The target is a DUF6968 domain-containing protein from Gammaproteobacteria, and the sequence shown may be just one domain of it. The binder is a nanobody of 125 residues.

Target sequence: MKRAIVKARFDAISIEGEQLTVKIAIRAPEPDPKSAGGDWRCKVKLDGLGNKTFIYGVDALQALSLALKFVESELRAFTDAGWHFYLPGCPDHPVDMAACYFPQL

Starting nanobody: QVQLQESGGGTVQPGGSLKLSCSAAPERISDFLTVGWFRQAPGQEREFVAGILSIRDSTYYADSVKGRFTISRDNAMNAVYLQMNSVKAEDTAVYYCAASRFLIDPDEEEDYKYWGQGTQVTVSS

A model of the two together, with the target as the first chain:
Amino acid sequence: MKRAIVKARFDAISIEGEQLTVKIAIRAPEPDPKSAGGDWRCKVKLDGLGNKTFIYGVDALQALSLALKFVESELRAFTDAGWHFYLPGCPDHPVDMAACYFPQL
Amino acid sequence: QVQLQESGGGTVQPGGSLKLSCSAAPERISDFLTVGWFRQAPGQEREFVAGILSIRDSTYYADSVKGRFTISRDNAMNAVYLQMNSVKAEDTAVYYCAASRFLIDPDEEEDYKYWGQGTQVTVSS
Repeated sequence: MKRAIVKARFDAISIEGEQLTVKIAIRAPEPDPKSAGGDWRCKVKLDGLGNKTFIYGVDALQALSLALKFVESELRAFTDAGWHFYLPGCPDHPVDMAACYFPQL
Repeated sequence: QVQLQESGGGTVQPGGSLKLSCSAAPERISDFLTVGWFRQAPGQEREFVAGILSIRDSTYYADSVKGRFTISRDNAMNAVYLQMNSVKAEDTAVYYCAASRFLIDPDEEEDYKYWGQGTQVTVSS
């Protein structure tokens, strides 16, 4: 069974007070077994957001880089929809996902 | 807000040809790393037809259209095309363009976030 190289967990609370757990897992980039051209892929799971998908790239670096951008894109969509993130079990510890994990350089 | 727009639908005789196009606005279709075509016939679930990834210009086809349809990208024309040749009655459907900003499995309908309104293709004698 392949192991994730990234795992993270947060609580999310909507402006209406709905709560859920968001779990993020990213597997190491791997060669795409179906690609004749030598493409790579990176599996991403976003439990709580409902996404389980492979993100592809021309090599391991691109697949991983695009997988991280995909996670950022999904988390921004969630915050744009009015959800706020917190450390697990700690509603007093808000996490600004964009500032903490995806700062603009 | 991005909108995908299909064009080129219409009526065609069996064995004939038709070319569909998909463009994006205000952004360009080249801003999307995966573009796919799906179709839905009356009373059927929507199904994958063809997809193109910006990586190595890789193309993918459903078995039912392989050898008859060709997907292509023309960034200068701001379009992705579906060339439909040797059409059959079972190709009658509404055809939808779909796109993702990421390189995804092109046949995974749920992974596409952007969808066009659809264009009708009717194959009739």

The starting design meets the target through CDR2 and CDR3. In CDR3, F102 rests on the target's helical residues K69, F70 and S73, and K113 forms a salt bridge with target E74. L103, D105 and D111 meet the target strand that carries T53 and Y56. In CDR2, I55 lies against target D39, G57 and V58, while R56 pairs with target D39 and hydrogen-bonds to the backbone of target G37.

Numbering runs sequentially along each chain, with no antibody scheme, and every mutation is in the nanobody. All structures and binding effects here are computed predictions, not experimental measurements.

## Candidate 1: D111I

CDR3's D111 hydrogen-bonds to target T53. What happens when isoleucine takes its place?

The candidate is predicted to bind more tightly and becomes the running best. I111 nestles against target N51, T53 and F70, and the nanobody's E108 picks up a hydrogen bond to T53. A compact nonpolar side chain probably suits the spot beside the F70 ring better than a charge does.

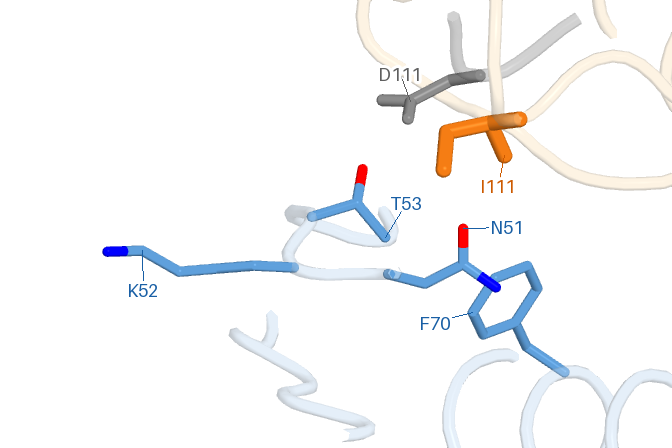
D111I with target N51, K52, T53 and F70; in close-ups the old side chain is gray, the new one orange and the target's residues blue. Here and below, any dashes link polar atoms that lie close in one sampled model; the text counts only contacts that most of the models share.

## Candidate 2: S58K/L103Y

S58 in CDR2 has no lasting target contact, while L103 lies against target Y56 and L66 and shares a backbone hydrogen bond with Y56. How do lysine and tyrosine fare there?

Together they are predicted to bind more tightly, and both are carried forward. K58 forms a salt bridge with target D39, and Y103 keeps the leucine's contacts. The added charge pairing or the broader aromatic surface could be responsible, but this candidate cannot separate them.

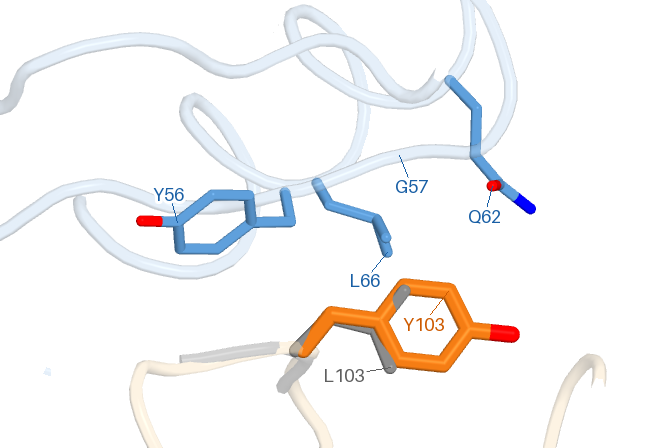
L103Y with target Y56, G57, Q62 and L66.

## Candidate 3: Y103I/D105N

Y103 touches target Y56 and L66, and D105 both leans on and hydrogen-bonds to Y56. What follows from removing the ring at one position and the charge at the other?

Predicted binding is about the same, so the running best stands. I103 keeps the tyrosine's contacts, backbone bond included, while N105 only grazes target Y56. Neither the ring nor the charge seems essential, though opposing effects could be cancelling.

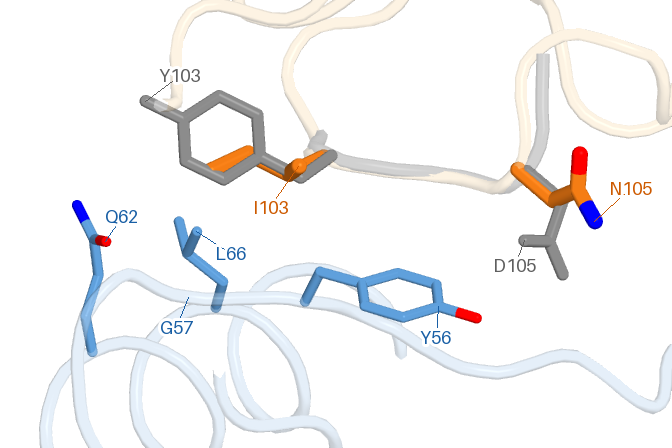
Y103I/D105N with target Y56, G57, Q62 and L66.

## Candidate 4: R56H

CDR2's R56 forms a salt bridge with target D39. How does the shorter, mostly neutral histidine compare?

It is predicted to bind about as tightly and is not kept. H56 hardly reaches target D39. The nanobody's K58 may be enough to partner that acid.

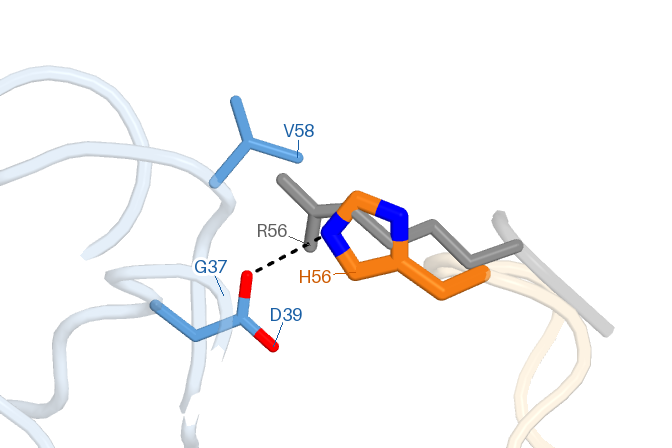
R56H with target G37, D39 and V58.

## Candidate 5: F102V/Y103W

In the running best, F102 covers target L66, K69, F70 and S73, beside Y103 on target Y56 and L66. What if the first shrinks and the second grows?

The pair is predicted to bind more weakly and is dropped. V102 touches only target I55 and L66. W103 keeps the backbone bond to target Y56 and spreads over D39, G57 and V58, but leaves L66. Reduced coverage of the helix is a plausible cause, though either mutation could contribute.

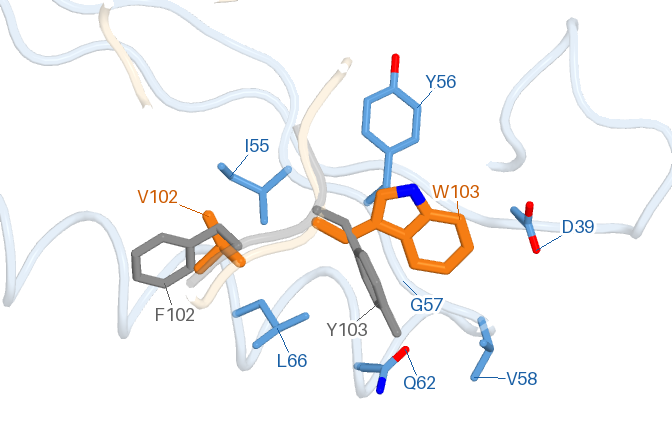
F102V/Y103W with target D39, I55, Y56, G57, V58, Q62 and L66.

## Candidate 6: F102L

What does leucine do in place of the F102 ring, which spans target L66, K69, F70 and S73?

This candidate is predicted to bind much more weakly, and F102 stays. L102 still meets target L66 and F70 but loses K69 and S73. Being nonpolar is apparently not enough, as this stretch of helix seems to need a broad, flat side chain.

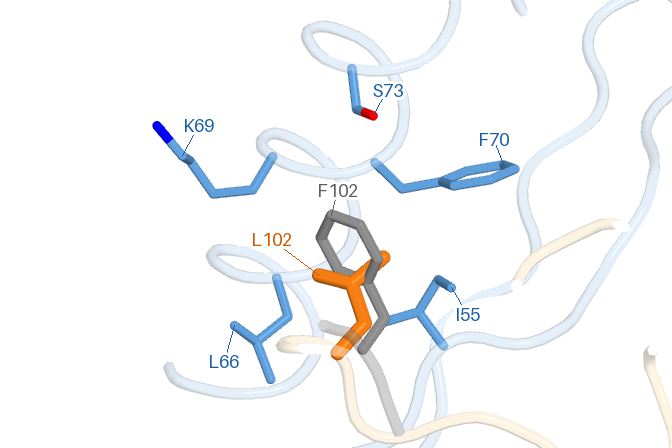
F102L with target I55, L66, K69, F70 and S73.

## Candidate 7: I104L/I111H

CDR3's I104 only brushes target F54, I55 and Y56, while I111 sits against target T53 and F70. What comes of leucine and histidine at these positions?

The design is predicted to bind far more weakly, so neither is kept. L104 remains in faint contact with the strand, and H111 holds target T53 but loses F70. That lost nonpolar contact may matter, as may the altered branching at 104.

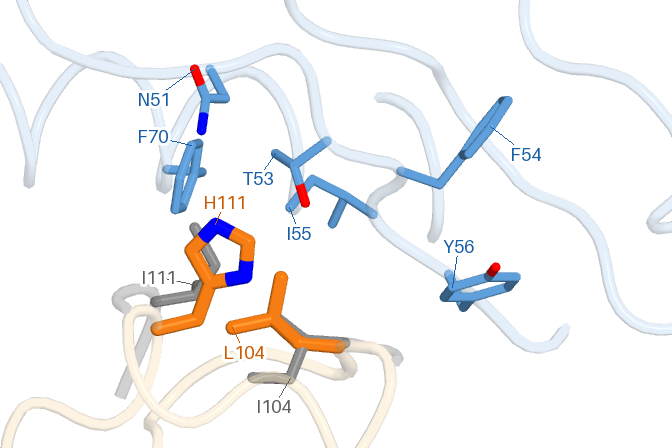
I104L/I111H with target N51, T53, F54, I55, Y56 and F70.

## Candidate 8: I104Y

I104 skims target F54, I55 and Y56. What does a large aromatic side chain do here?

Tyrosine is predicted to bind much more weakly and is set aside. The complex has no reliable modelled arrangement, so contacts cannot explain the result. Isoleucine may fit a tight space or help shape CDR3.

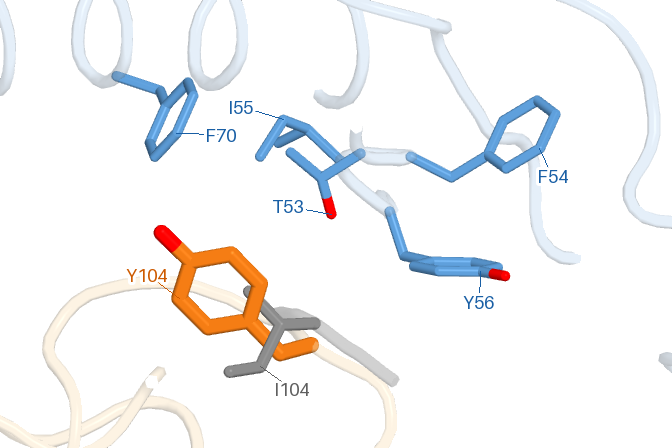
I104Y with target T53, F54, I55, Y56 and F70.

## Candidate 9: I111Y

I111 rests on target T53 and F70. How does tyrosine, larger and able to hydrogen-bond, compare?

The candidate is predicted to bind far more weakly, leaving I111 in place. Yet Y111 touches target T53, F70 and E74, and both it and the nanobody's E110 hydrogen-bond to the backbone of target N51. These contacts do not account for the loss, although the bulky ring may strain the loop's fit.

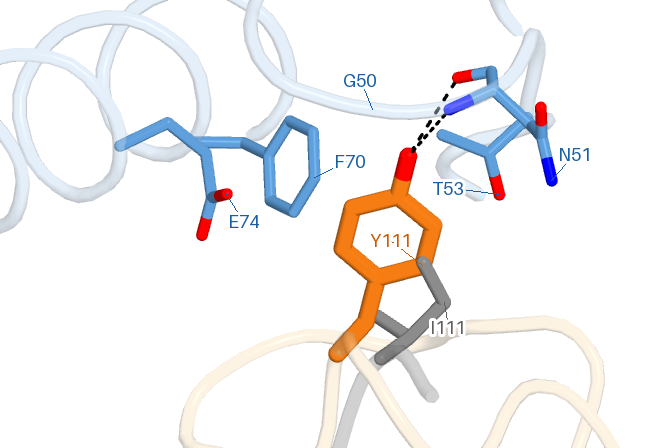
I111Y with target G50, N51, T53, F70 and E74.

## Candidate 10: L33V/F102I

In the running best, CDR1's L33 touches target L66, and F102 covers target L66, K69, F70 and S73. What if both become smaller, β-branched residues?

The result is predicted to bind much more weakly, and both mutations are discarded. No dependable placement on the target emerges. Both remove bulk next to target L66, which may loosen the fit, but their shares are unknown.

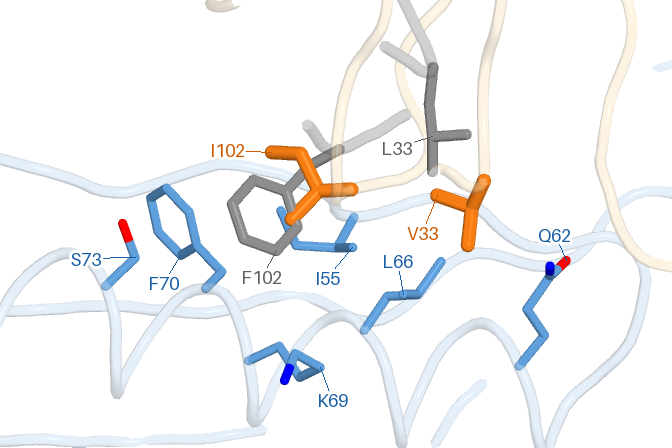
L33V/F102I with target I55, Q62, L66, K69, F70 and S73.

## Candidate 11: F102I

What happens if L33 is left alone and only F102, on the target helix from L66 to S73, becomes isoleucine?

This too is predicted to bind far more weakly and is not kept. Its position on the target is again uncertain. F102I is therefore enough for a large predicted loss, probably because the ring is gone, and the effect of L33V remains open.

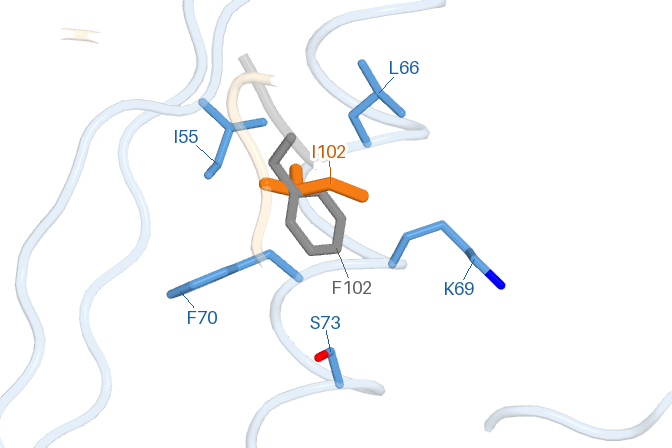
F102I with target I55, L66, K69, F70 and S73.

## Candidate 12: I104P

How does proline fare in place of I104, with its light touch on target F54, I55 and Y56?

With proline, the nanobody is predicted to bind much more weakly, so I104 remains. The model yields no trustworthy binding arrangement. Like tyrosine, proline may disturb the local shape of CDR3, right beside Y103's backbone bond to the target.

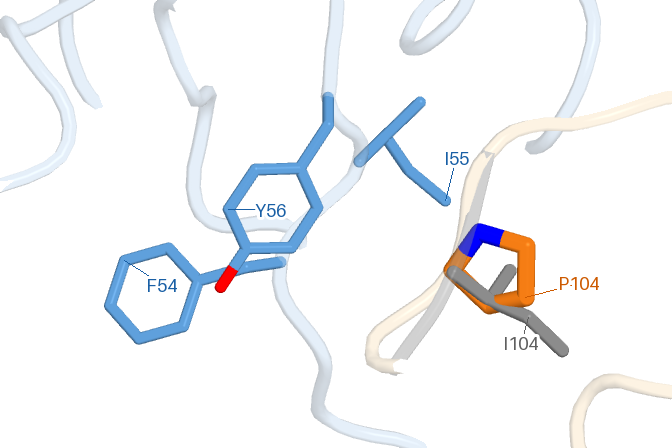
I104P with target F54, I55 and Y56.

## Candidate 13: L53W

CDR2's L53 makes no consistent contact with the target. What does tryptophan do there?

The candidate is predicted to bind more tightly and becomes the running best. W53 settles against target Y56, which the nanobody's Y103 and D105 also touch. The large indole probably spans a gap that leucine leaves open.

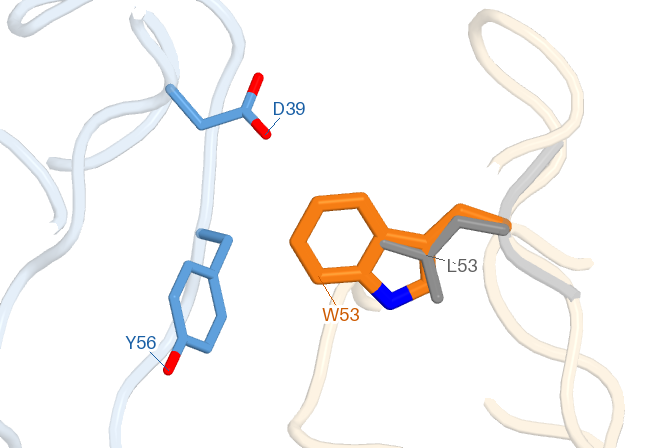
L53W with target D39 and Y56.

## Candidate 14: K58H

K58 forms a salt bridge with target D39. What changes with histidine?

Predicted binding hardly changes, and K58 is retained. H58 makes only glancing contact with target D39, but the nanobody still carries R56. This mirrors R56H and suggests that either basic residue can be spared while the other remains.

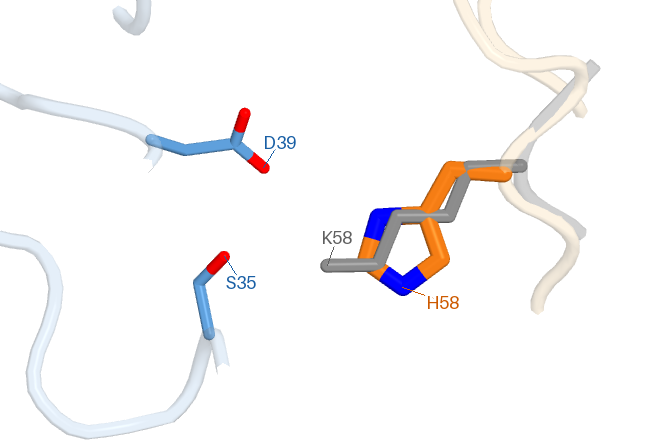
K58H with target S35 and D39.

## Candidate 15: D105L/I111Q

D105 hydrogen-bonds to target Y56, and I111 lies on target T53 and F70. What if the polar position turns nonpolar and the nonpolar one polar?

This combination is predicted to bind far more weakly and is dropped. L105 touches target Y56 without the hydrogen bond. Q111 keeps target T53 and hydrogen-bonds to N51, but loses F70. Since that Y56 bond also disappears in Y103I/D105N at little apparent cost, position 111 is the likelier cause, though neither mutation is tested alone.

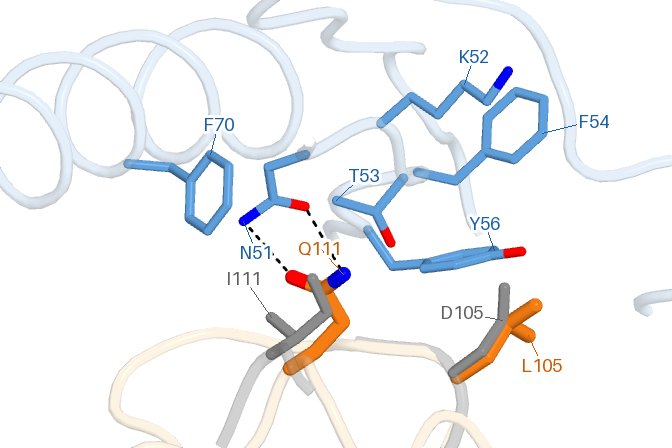
D105L/I111Q with target N51, K52, T53, F54, Y56 and F70.

## Candidate 16: F102I

F102 still covers target L66, K69, F70 and S73. How does isoleucine fare now that the nanobody carries W53?

Once more it is predicted to bind much more weakly, and F102 stays. I102 touches target I55, L66 and F70 but not K69 or S73. Y103 also loses target L66, and I111 loses target T53, suggesting that the ring helps seat the rest of CDR3.

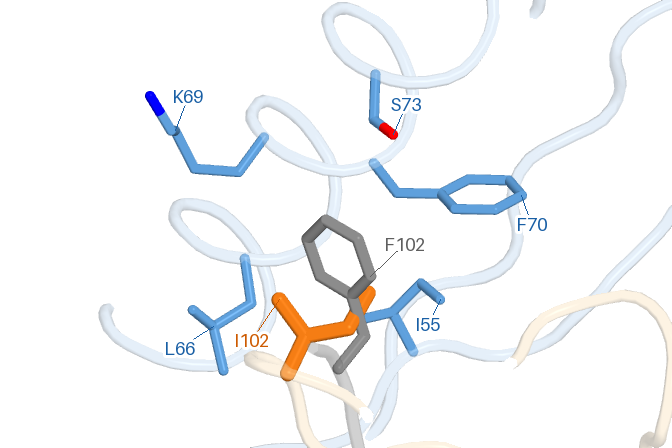
F102I with target I55, L66, K69, F70 and S73.

## What this target wants

The best design overall is candidate 13, which carries L53W/S58K/L103Y/D111I. It is predicted to bind far more tightly than the start, and its interface is modelled with confidence.

Final nanobody: QVQLQESGGGTVQPGGSLKLSCSAAPERISDFLTVGWFRQAPGQEREFVAGIWSIRDKTYYADSVKGRFTISRDNAMNAVYLQMNSVKAEDTAVYYCAASRFYIDPDEEEIYKYWGQGTQVTVSS

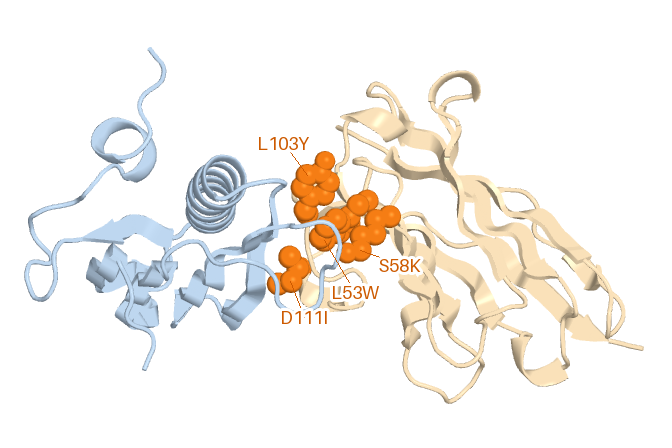
The whole final complex, with the target pale blue, the nanobody pale orange and the side chains that differ from the start as orange spheres.

The predictions favor nonpolar coverage of the target's helix and neighbouring strand. Nanobody position 102 wants phenylalanine across target L66, K69, F70 and S73, and position 111 a compact nonpolar side chain, isoleucine, against target T53 and F70. Tryptophan at 53 adds contact with target Y56. Position 103 accepts tyrosine or, alongside D105N, isoleucine, and every variant tried there keeps the backbone bond to target Y56.

Around this core, the predictions are compatible with a basic residue at nanobody position 56 or 58 facing target D39. L33 on target L66, I55 on target V58, D105 on target Y56, E108 on target T53 and K113 on target E74 complete the interface, though none is tested on its own.

The predictions argue against smaller aliphatic residues at 102, bulky or polar ones at 111, and tyrosine or proline at 104. They favor keeping I104 despite its faint contacts, and preserving the nonpolar fit over adding hydrogen bonds to target N51.